A binder at this site had to reconcile two kinds of chemistry. The target, an SMP-30/gluconolactonase/LRE family protein from Alphaproteobacteria, presented nonpolar side chains on its strands beside loops rich in positively charged arginine. The starting design was a 64-residue helical minibinder. Every structure and binding outcome here came from computation, not from experiment.

Target: MDVEIVAEDLQFPEGPVVCEDGSVIVVELRRQQVTRIRKDGTKQVVARVEGAPNGLAVGPDGALYCCNNGGSVWVQRPGRPGFVPAGAPEDYRYGWIDRIDISTGKVERLYTDCDGIPLAGPNDIVFDASGGFWFTDNGKDLATHERHGGLFHASADGSSIKRVVHGLALNGVGLSPDGETVYAAETPRRLLMAFPASSKDIAADSDAAIPATIGHGIFCGRIVASFPNREMLDSLAIEADGIVAQGKVAEGSGIARIDPETGQSELVEFPDRLPTNIAFGGSDMRDAYVTLSATGRLAKVRWPAPGMRLPFGC

Starting binder: GLKELVELRERYENLSDEPSMEELFVLDEVPDEDGTEEEKEEYKKILEKQIKMKEERLRRRGRR

A model of the two together, with the target as the first chain:
Amino acid sequence: MDVEIVAEDLQFPEGPVVCEDGSVIVVELRRQQVTRIRKDGTKQVVARVEGAPNGLAVGPDGALYCCNNGGSVWVQRPGRPGFVPAGAPEDYRYGWIDRIDISTGKVERLYTDCDGIPLAGPNDIVFDASGGFWFTDNGKDLATHERHGGLFHASADGSSIKRVVHGLALNGVGLSPDGETVYAAETPRRLLMAFPASSKDIAADSDAAIPATIGHGIFCGRIVASFPNREMLDSLAIEADGIVAQGKVAEGSGIARIDPETGQSELVEFPDRLPTNIAFGGSDMRDAYVTLSATGRLAKVRWPAPGMRLPFGC
Amino acid sequence: GLKELVELRERYENLSDEPSMEELFVLDEVPDEDGTEEEKEEYKKILEKQIKMKEERLRRRGRR
């Protein structure tokens, strides 16, 4: 594949959203902003946020919904260009979900807790056809303890949030084309997992809602694929036929195209060890935009299959 | 030198099979022969700090 670099000088880009006019909106975690990249490569600041913006999606009201992990300490990699996150800042309190008006740049913290329990480190986000959204929480490593993550479902208007899965450190999230399966990447064990979307309909205060953690031999989802060594799973997007386009970072880096029925995958390589996220666009949905987070770039490639159209766009 | 960094990296990897993303982002790729001595020394310091933290966590679990 021919990889085209369409933007540079981004400070740890993530959360690409492809707009109908051909522009791409990303977050820059280290710059603490949402940035539009126009077709000609010029940049526009859409909004500035506190903390560290991460996963990004368009909601039914046309606004951006942004996972915010509450902040990071940044270090330059020894002997390599680029800054990477290296733990929680001293002033970390919690993570949150931002709602952002694209035209004005106005930012609202839509959710900061679920049932009085503060969010830890919201990571990735996807809307369903009903106008609600799924988001993942990767947890947060603190000096003395870890805050646990999970899988959540929430309404776009800020009125309802549910914890669907507790205790997993989750990264990428996406929906199957029929909307019945939620895919999420689990960080410590390098797992792509699948959960029934109907899991959001279980009462949040019941013992049946989230009974299990992987570390205790109880499992509340299906393992779709696993990866060896330090082949870590970041964010993901879904192709129109249900293939999971999974960012794989560090060892064996690239976008892994995973067949969720067999767990088999093929790797598409990129010139960055942290190809963290992917989004699809273009009139035929075959333009793939990949965030090259370590080197601060946005890549574009022609994809071998069309991406799934998301329910809401810009 | 470089041999020492590779050996330390192997010790780090043998201490845990459940790493965090941020832990790995900092330590991704051992500096090679083209790296400066300052870069290699900084990587070594980060790696030694992580090894000590993981060893202490294992000792605490072993007391339970």

## Phe25Gln

Phe25, in the binder's second helix, lay against target Phe12, Val84, Pro85, Val249 and Leu274. With Phe25Gln, computed binding went down. The variant could not be placed reliably, probably because a polar amide was a poor substitute for a ring in this nonpolar patch.

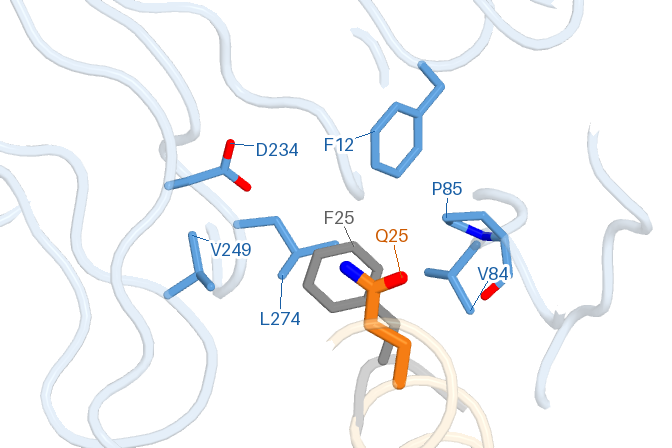
Phe25Gln near target Phe12, Val84, Pro85, Val249 and Leu274, with the old side chain gray, the new one orange and target residues blue. Only one of the repeated predictions is pictured each time, with dashes for its possible hydrogen bonds; the description keeps to bonds found in a majority of the models.

## Glu29Ala

Binder loop residue Glu29 formed salt bridges with target Arg80 and Arg273. The calculation disfavored Glu29Ala. No dependable pose emerged, suggesting that the lost charge pairing had helped anchor the loop.

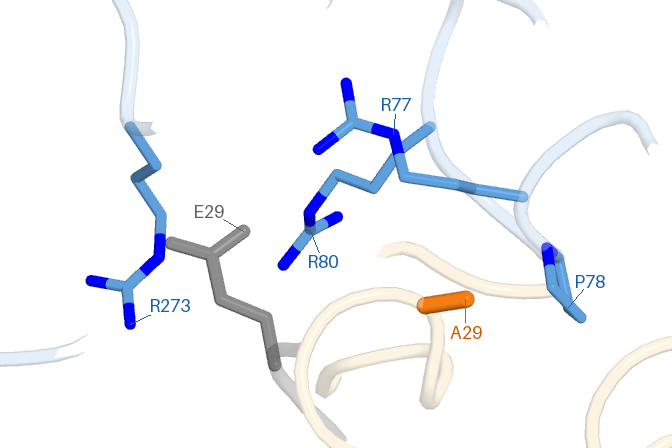
Glu29Ala, laid onto the earlier design's pose, near target Arg77, Arg80 and Arg273.

## Asp28Glu, Glu42Ala and Ile46Val

The binder's Asp28 touched target Ala250 and paired with Arg273, while Glu42 and Ile46, in its third helix, rested on target Pro78. Together, Asp28Glu, Glu42Ala and Ile46Val came out far behind in the prediction. The placement was uncertain, and the loss could not be assigned to any one substitution.

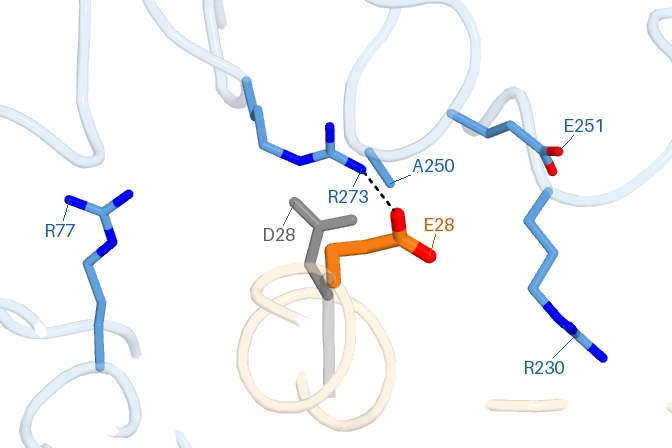
Asp28Glu near target Arg77, Ala250 and Arg273.

## Glu22Ser

Glu22, in the binder's second helix, contacted target Pro85 and hydrogen-bonded to the Gly87 backbone. Glu22Ser left computed binding about level and was not kept. Serine touched target Ala86 instead, so the hydrogen bond appeared dispensable.

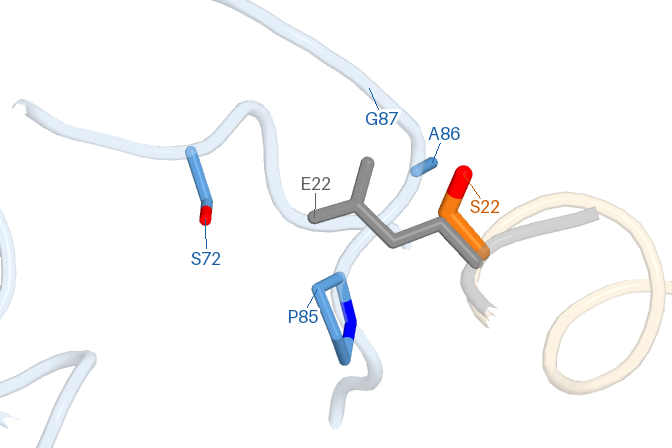
Glu22Ser near target Pro85, Ala86 and Gly87.

## Glu18Met

Binder loop residue Glu18 leaned on target Pro188 and made a salt bridge with Arg189. The prediction was essentially unchanged by Glu18Met, and glutamate stayed. Methionine lay against both residues, perhaps replacing charge attraction with comparable packing.

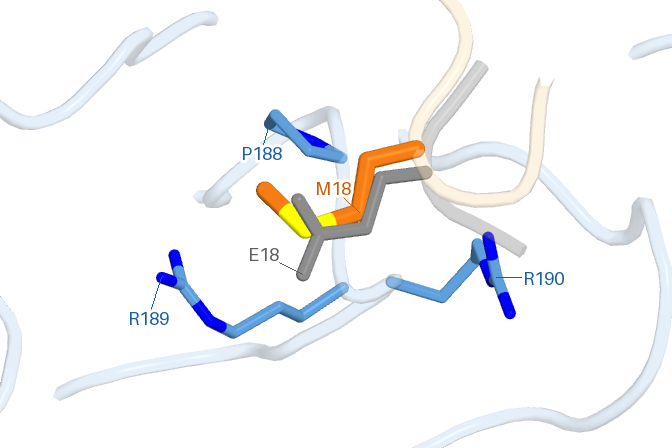
Glu18Met near target Pro188, Arg189 and Arg190.

## Val30Gln

Val30, in a binder loop, only grazed target Arg80. Val30Gln was predicted to weaken binding. The variant had no trustworthy pose, a result that so slight an original contact did not explain.

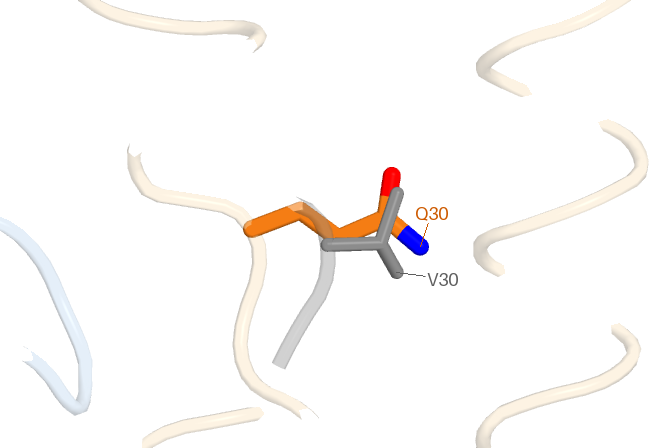
Val30Gln, laid onto the earlier design's pose, with no target residue close enough to be drawn.

## Glu29Arg

Glu29Arg reversed the charge of the binder residue that bridged target Arg80 and Arg273. The modelled interface deteriorated sharply. No reliable placement was found, plausibly because repulsion compounded the loss of the salt bridges.

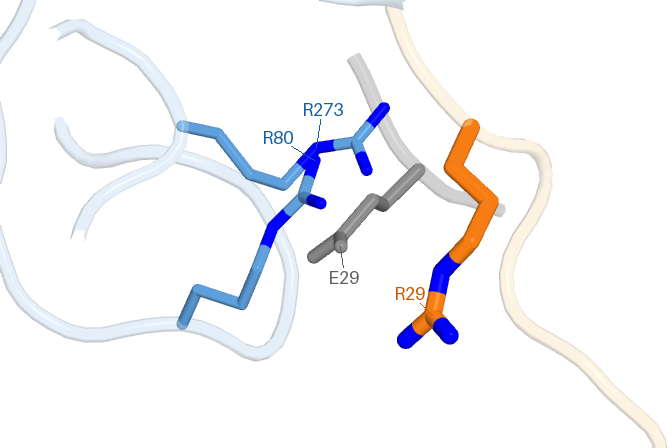
Glu29Arg near target Arg80 and Arg273.

## Leu24Ala

Leu24, in the binder's second helix, sat against target Arg230 and Met232. With Leu24Ala, computed binding went up, making this the best design so far. Alanine retained only the Met232 contact, while the binder's backbone gained hydrogen bonds from Phe25 to target Arg77 and from Glu29 to target Arg80. The smaller side chain may have let the helix settle differently.

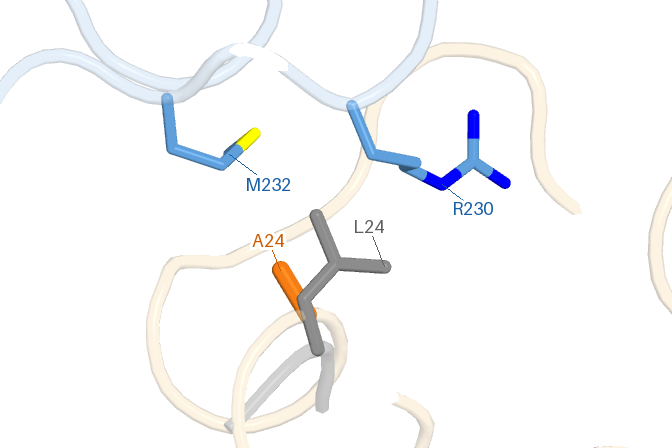
Leu24Ala near target Arg230 and Met232.

## Glu18Tyr

Glu18Tyr put an aromatic ring where the binder's glutamate had touched target Pro188 and paired with Arg189. The variant came out about even in the prediction and was set aside. Tyrosine contacted both residues, as methionine had, suggesting that packing could stand in for charge here.

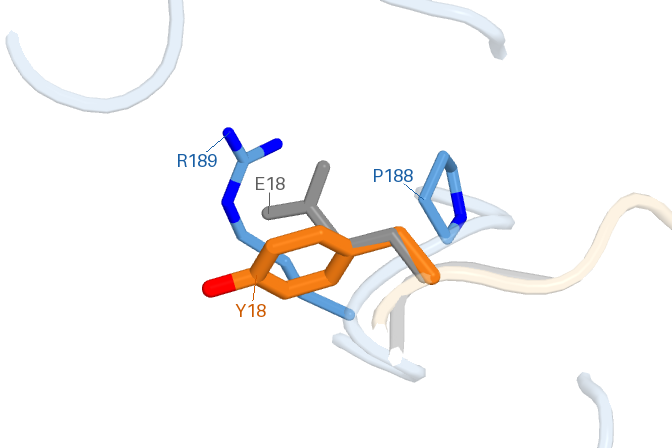
Glu18Tyr near target Pro188 and Arg189.

## Glu22Ala, Glu29Lys and Glu39Lys

Glu22Ala, Glu29Lys and Glu39Lys removed binder acids that had met, respectively, target Pro85 through Gly87, Arg80 and Arg273, and Pro78. The calculation strongly disfavored this variant. Ala22 touched target Ala86, Lys39 touched Gly79, and Lys29 brought positive charge close to Arg80. Given the earlier single substitutions, position 29 was the likeliest cause, though it was not isolated here.

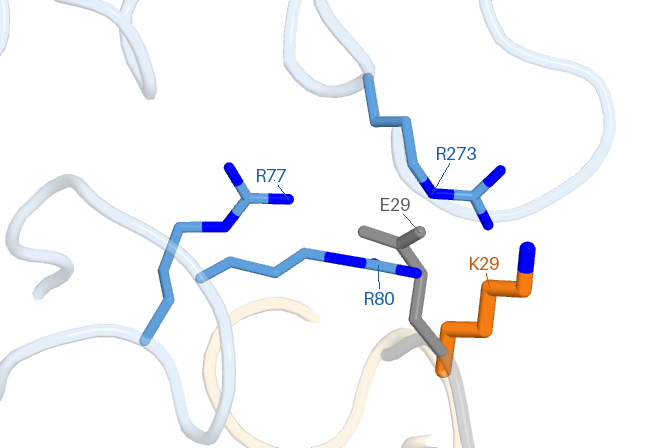
Glu29Lys near target Arg77, Arg80 and Arg273.

## Asp28Glu, Glu39Val and Glu42Tyr

This variant combined Asp28Glu, at the binder's contact with target Arg77, Ala250 and Arg273, with Glu39Val and Glu42Tyr, both over target Pro78. Computed binding fell. Glu28 formed salt bridges with Arg77 and Arg273, and Tyr42 stayed on Pro78, but Val39 scarcely reached it. Binder Glu23 also approached the like-charged target Asp141. These mixed changes singled out no cause.

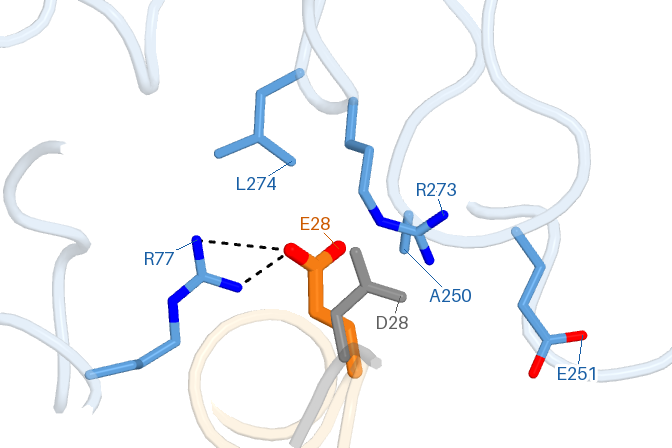
Asp28Glu near target Arg77, Ala250 and Arg273.

## Pro19Val, Ser20Ile and Gln50Phe

In the binder, loop residue Pro19 contacted target Arg230 and Met232, Ser20 hydrogen-bonded to target Asp141, and third-helix Gln50 had no steady partner. Pro19Val, Ser20Ile and Gln50Phe together made little predicted difference and were not retained. Val19 touched Met232, Ile20 touched Asp141, and Phe50 reached target Ala86. New packing may have offset lost hydrogen bonds.

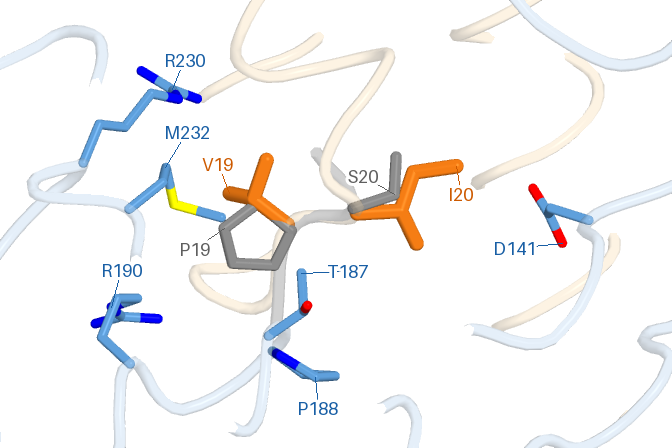
Pro19Val and Ser20Ile near target Asp141, Arg230 and Met232.

## Met21Leu

Met21, in the binder's second helix, reached target Thr187, Met232, Leu233 and Asp234. The modelled interface improved with Met21Leu, which became the best design so far. Leucine touched only Met232, but new salt bridges joined binder Glu13 to target Arg230 and binder Glu29 to target Arg77. The gain may therefore have come from adjustments elsewhere.

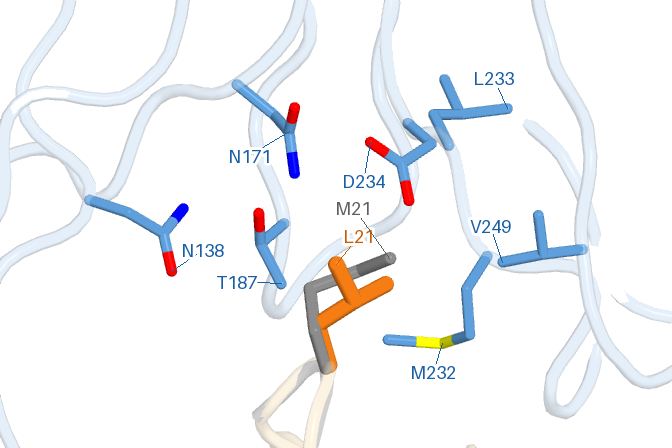
Met21Leu near target Thr187, Met232, Leu233 and Asp234.

## Glu13Leu, Pro19Tyr and Leu21Met

The binder's first-helix Glu13 paired with target Arg230, Pro19 lay on Arg230 and Met232, and Leu21 touched Met232. Glu13Leu, Pro19Tyr and Leu21Met were together predicted to strengthen binding, and all were carried forward.

Leu13 rested against Arg230, and Met21 recovered its earlier contacts. Tyr19 kept proline's packing, hydrogen-bonded to Arg230 and formed a backbone-to-backbone hydrogen bond with target Pro188. Unlike proline, tyrosine has a backbone NH to donate, which may have helped. Still, no substitution could be credited alone, and the result did not show that methionine was preferable to leucine.

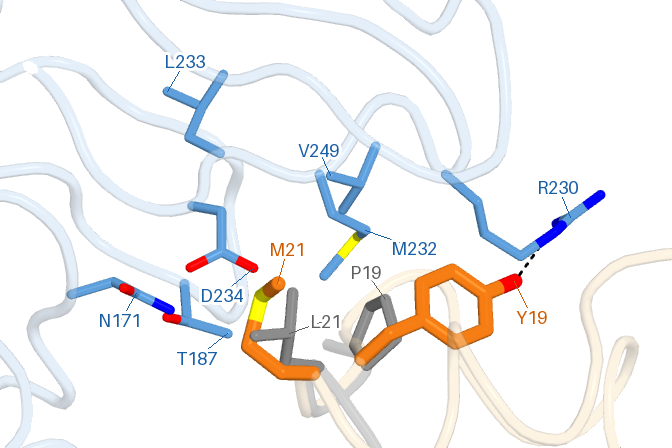
Leu21Met and Pro19Tyr near target Thr187, Arg230, Met232 and Asp234.

## Ser20Thr, Val30Pro and Gln50Met

Binder Ser20 now only brushed target Asp141, Thr187 and Met232. Val30's backbone hydrogen-bonded to target Arg80, and Gln50 to the target's Ala86 backbone. With Ser20Thr, Val30Pro and Gln50Met, computed binding held roughly steady, so the best design so far remained. Pro30 preserved the backbone bond, while Thr20 and Met50 made marginal contact, suggesting some latitude at these positions.

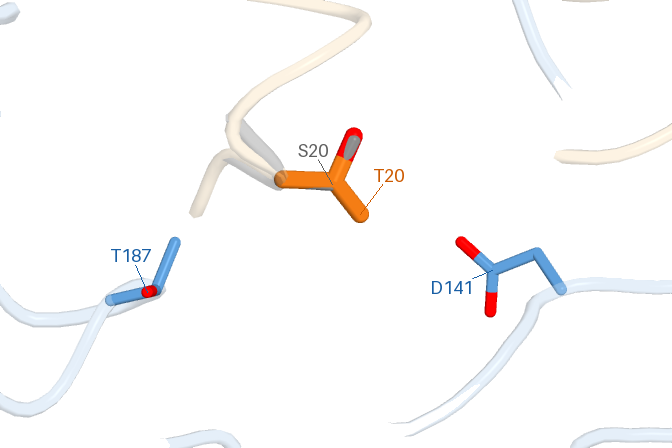
Ser20Thr near target Asp141 and Thr187.

## Asp32Ser

Binder loop residue Asp32 made a salt bridge with target Arg80, touched Gly79 and shared a backbone hydrogen bond with Pro78. Asp32Ser fell behind in the prediction. Serine only skimmed Arg80, and binder Pro31 lost contact with Pro78, so the acid had probably helped hold the two loops together.

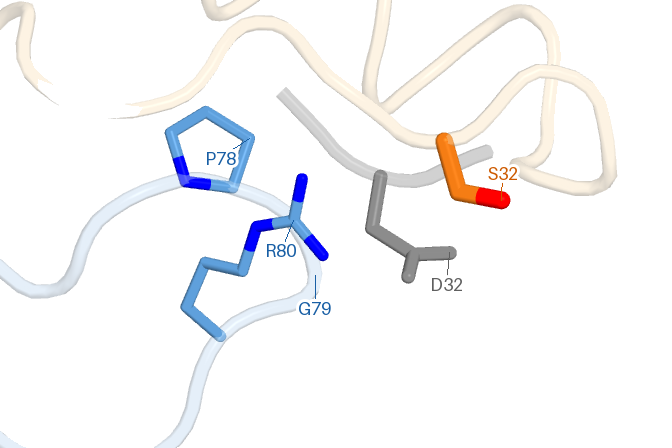
Asp32Ser near target Pro78, Gly79 and Arg80.

## The resulting design

The best design overall differed from the start by Glu13Leu, Pro19Tyr and Leu24Ala, with position 21 back at methionine. It came out far ahead of the start in the prediction, and its interface was modelled with confidence.

Final binder: GLKELVELRERYLNLSDEYSMEEAFVLDEVPDEDGTEEEKEEYKKILEKQIKMKEERLRRRGRR

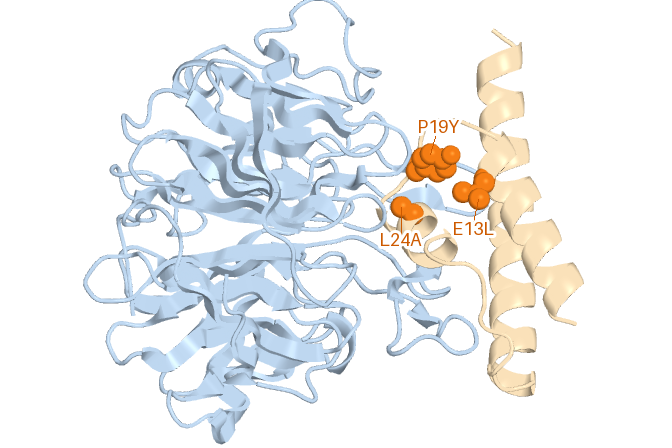
The final complex, with the target pale blue, the binder pale orange and side chains that differ from the start as orange spheres.

## What the target wanted

The predictions favored a large nonpolar side chain at binder position 25, where phenylalanine met the target patch around Phe12, Val249 and Leu274. They also favored acids at binder positions 29 and 32, facing target Arg80 and neighboring arginines. Binder Asp28 joined this charged network, and both variants that lengthened it were disfavored, though each carried other substitutions.

Near target Arg230 and Met232, the calculation favored a small residue at binder position 24, and the combination of Leu13, Tyr19 and Met21, although leucine also served at 21. Binder positions 18 and 22 tolerated the uncharged replacements tried singly. The changes to avoid, according to the predictions, were a polar amide at 25, glutamine at 30, loss of the acid at 29 or 32, and especially a positive charge at 29.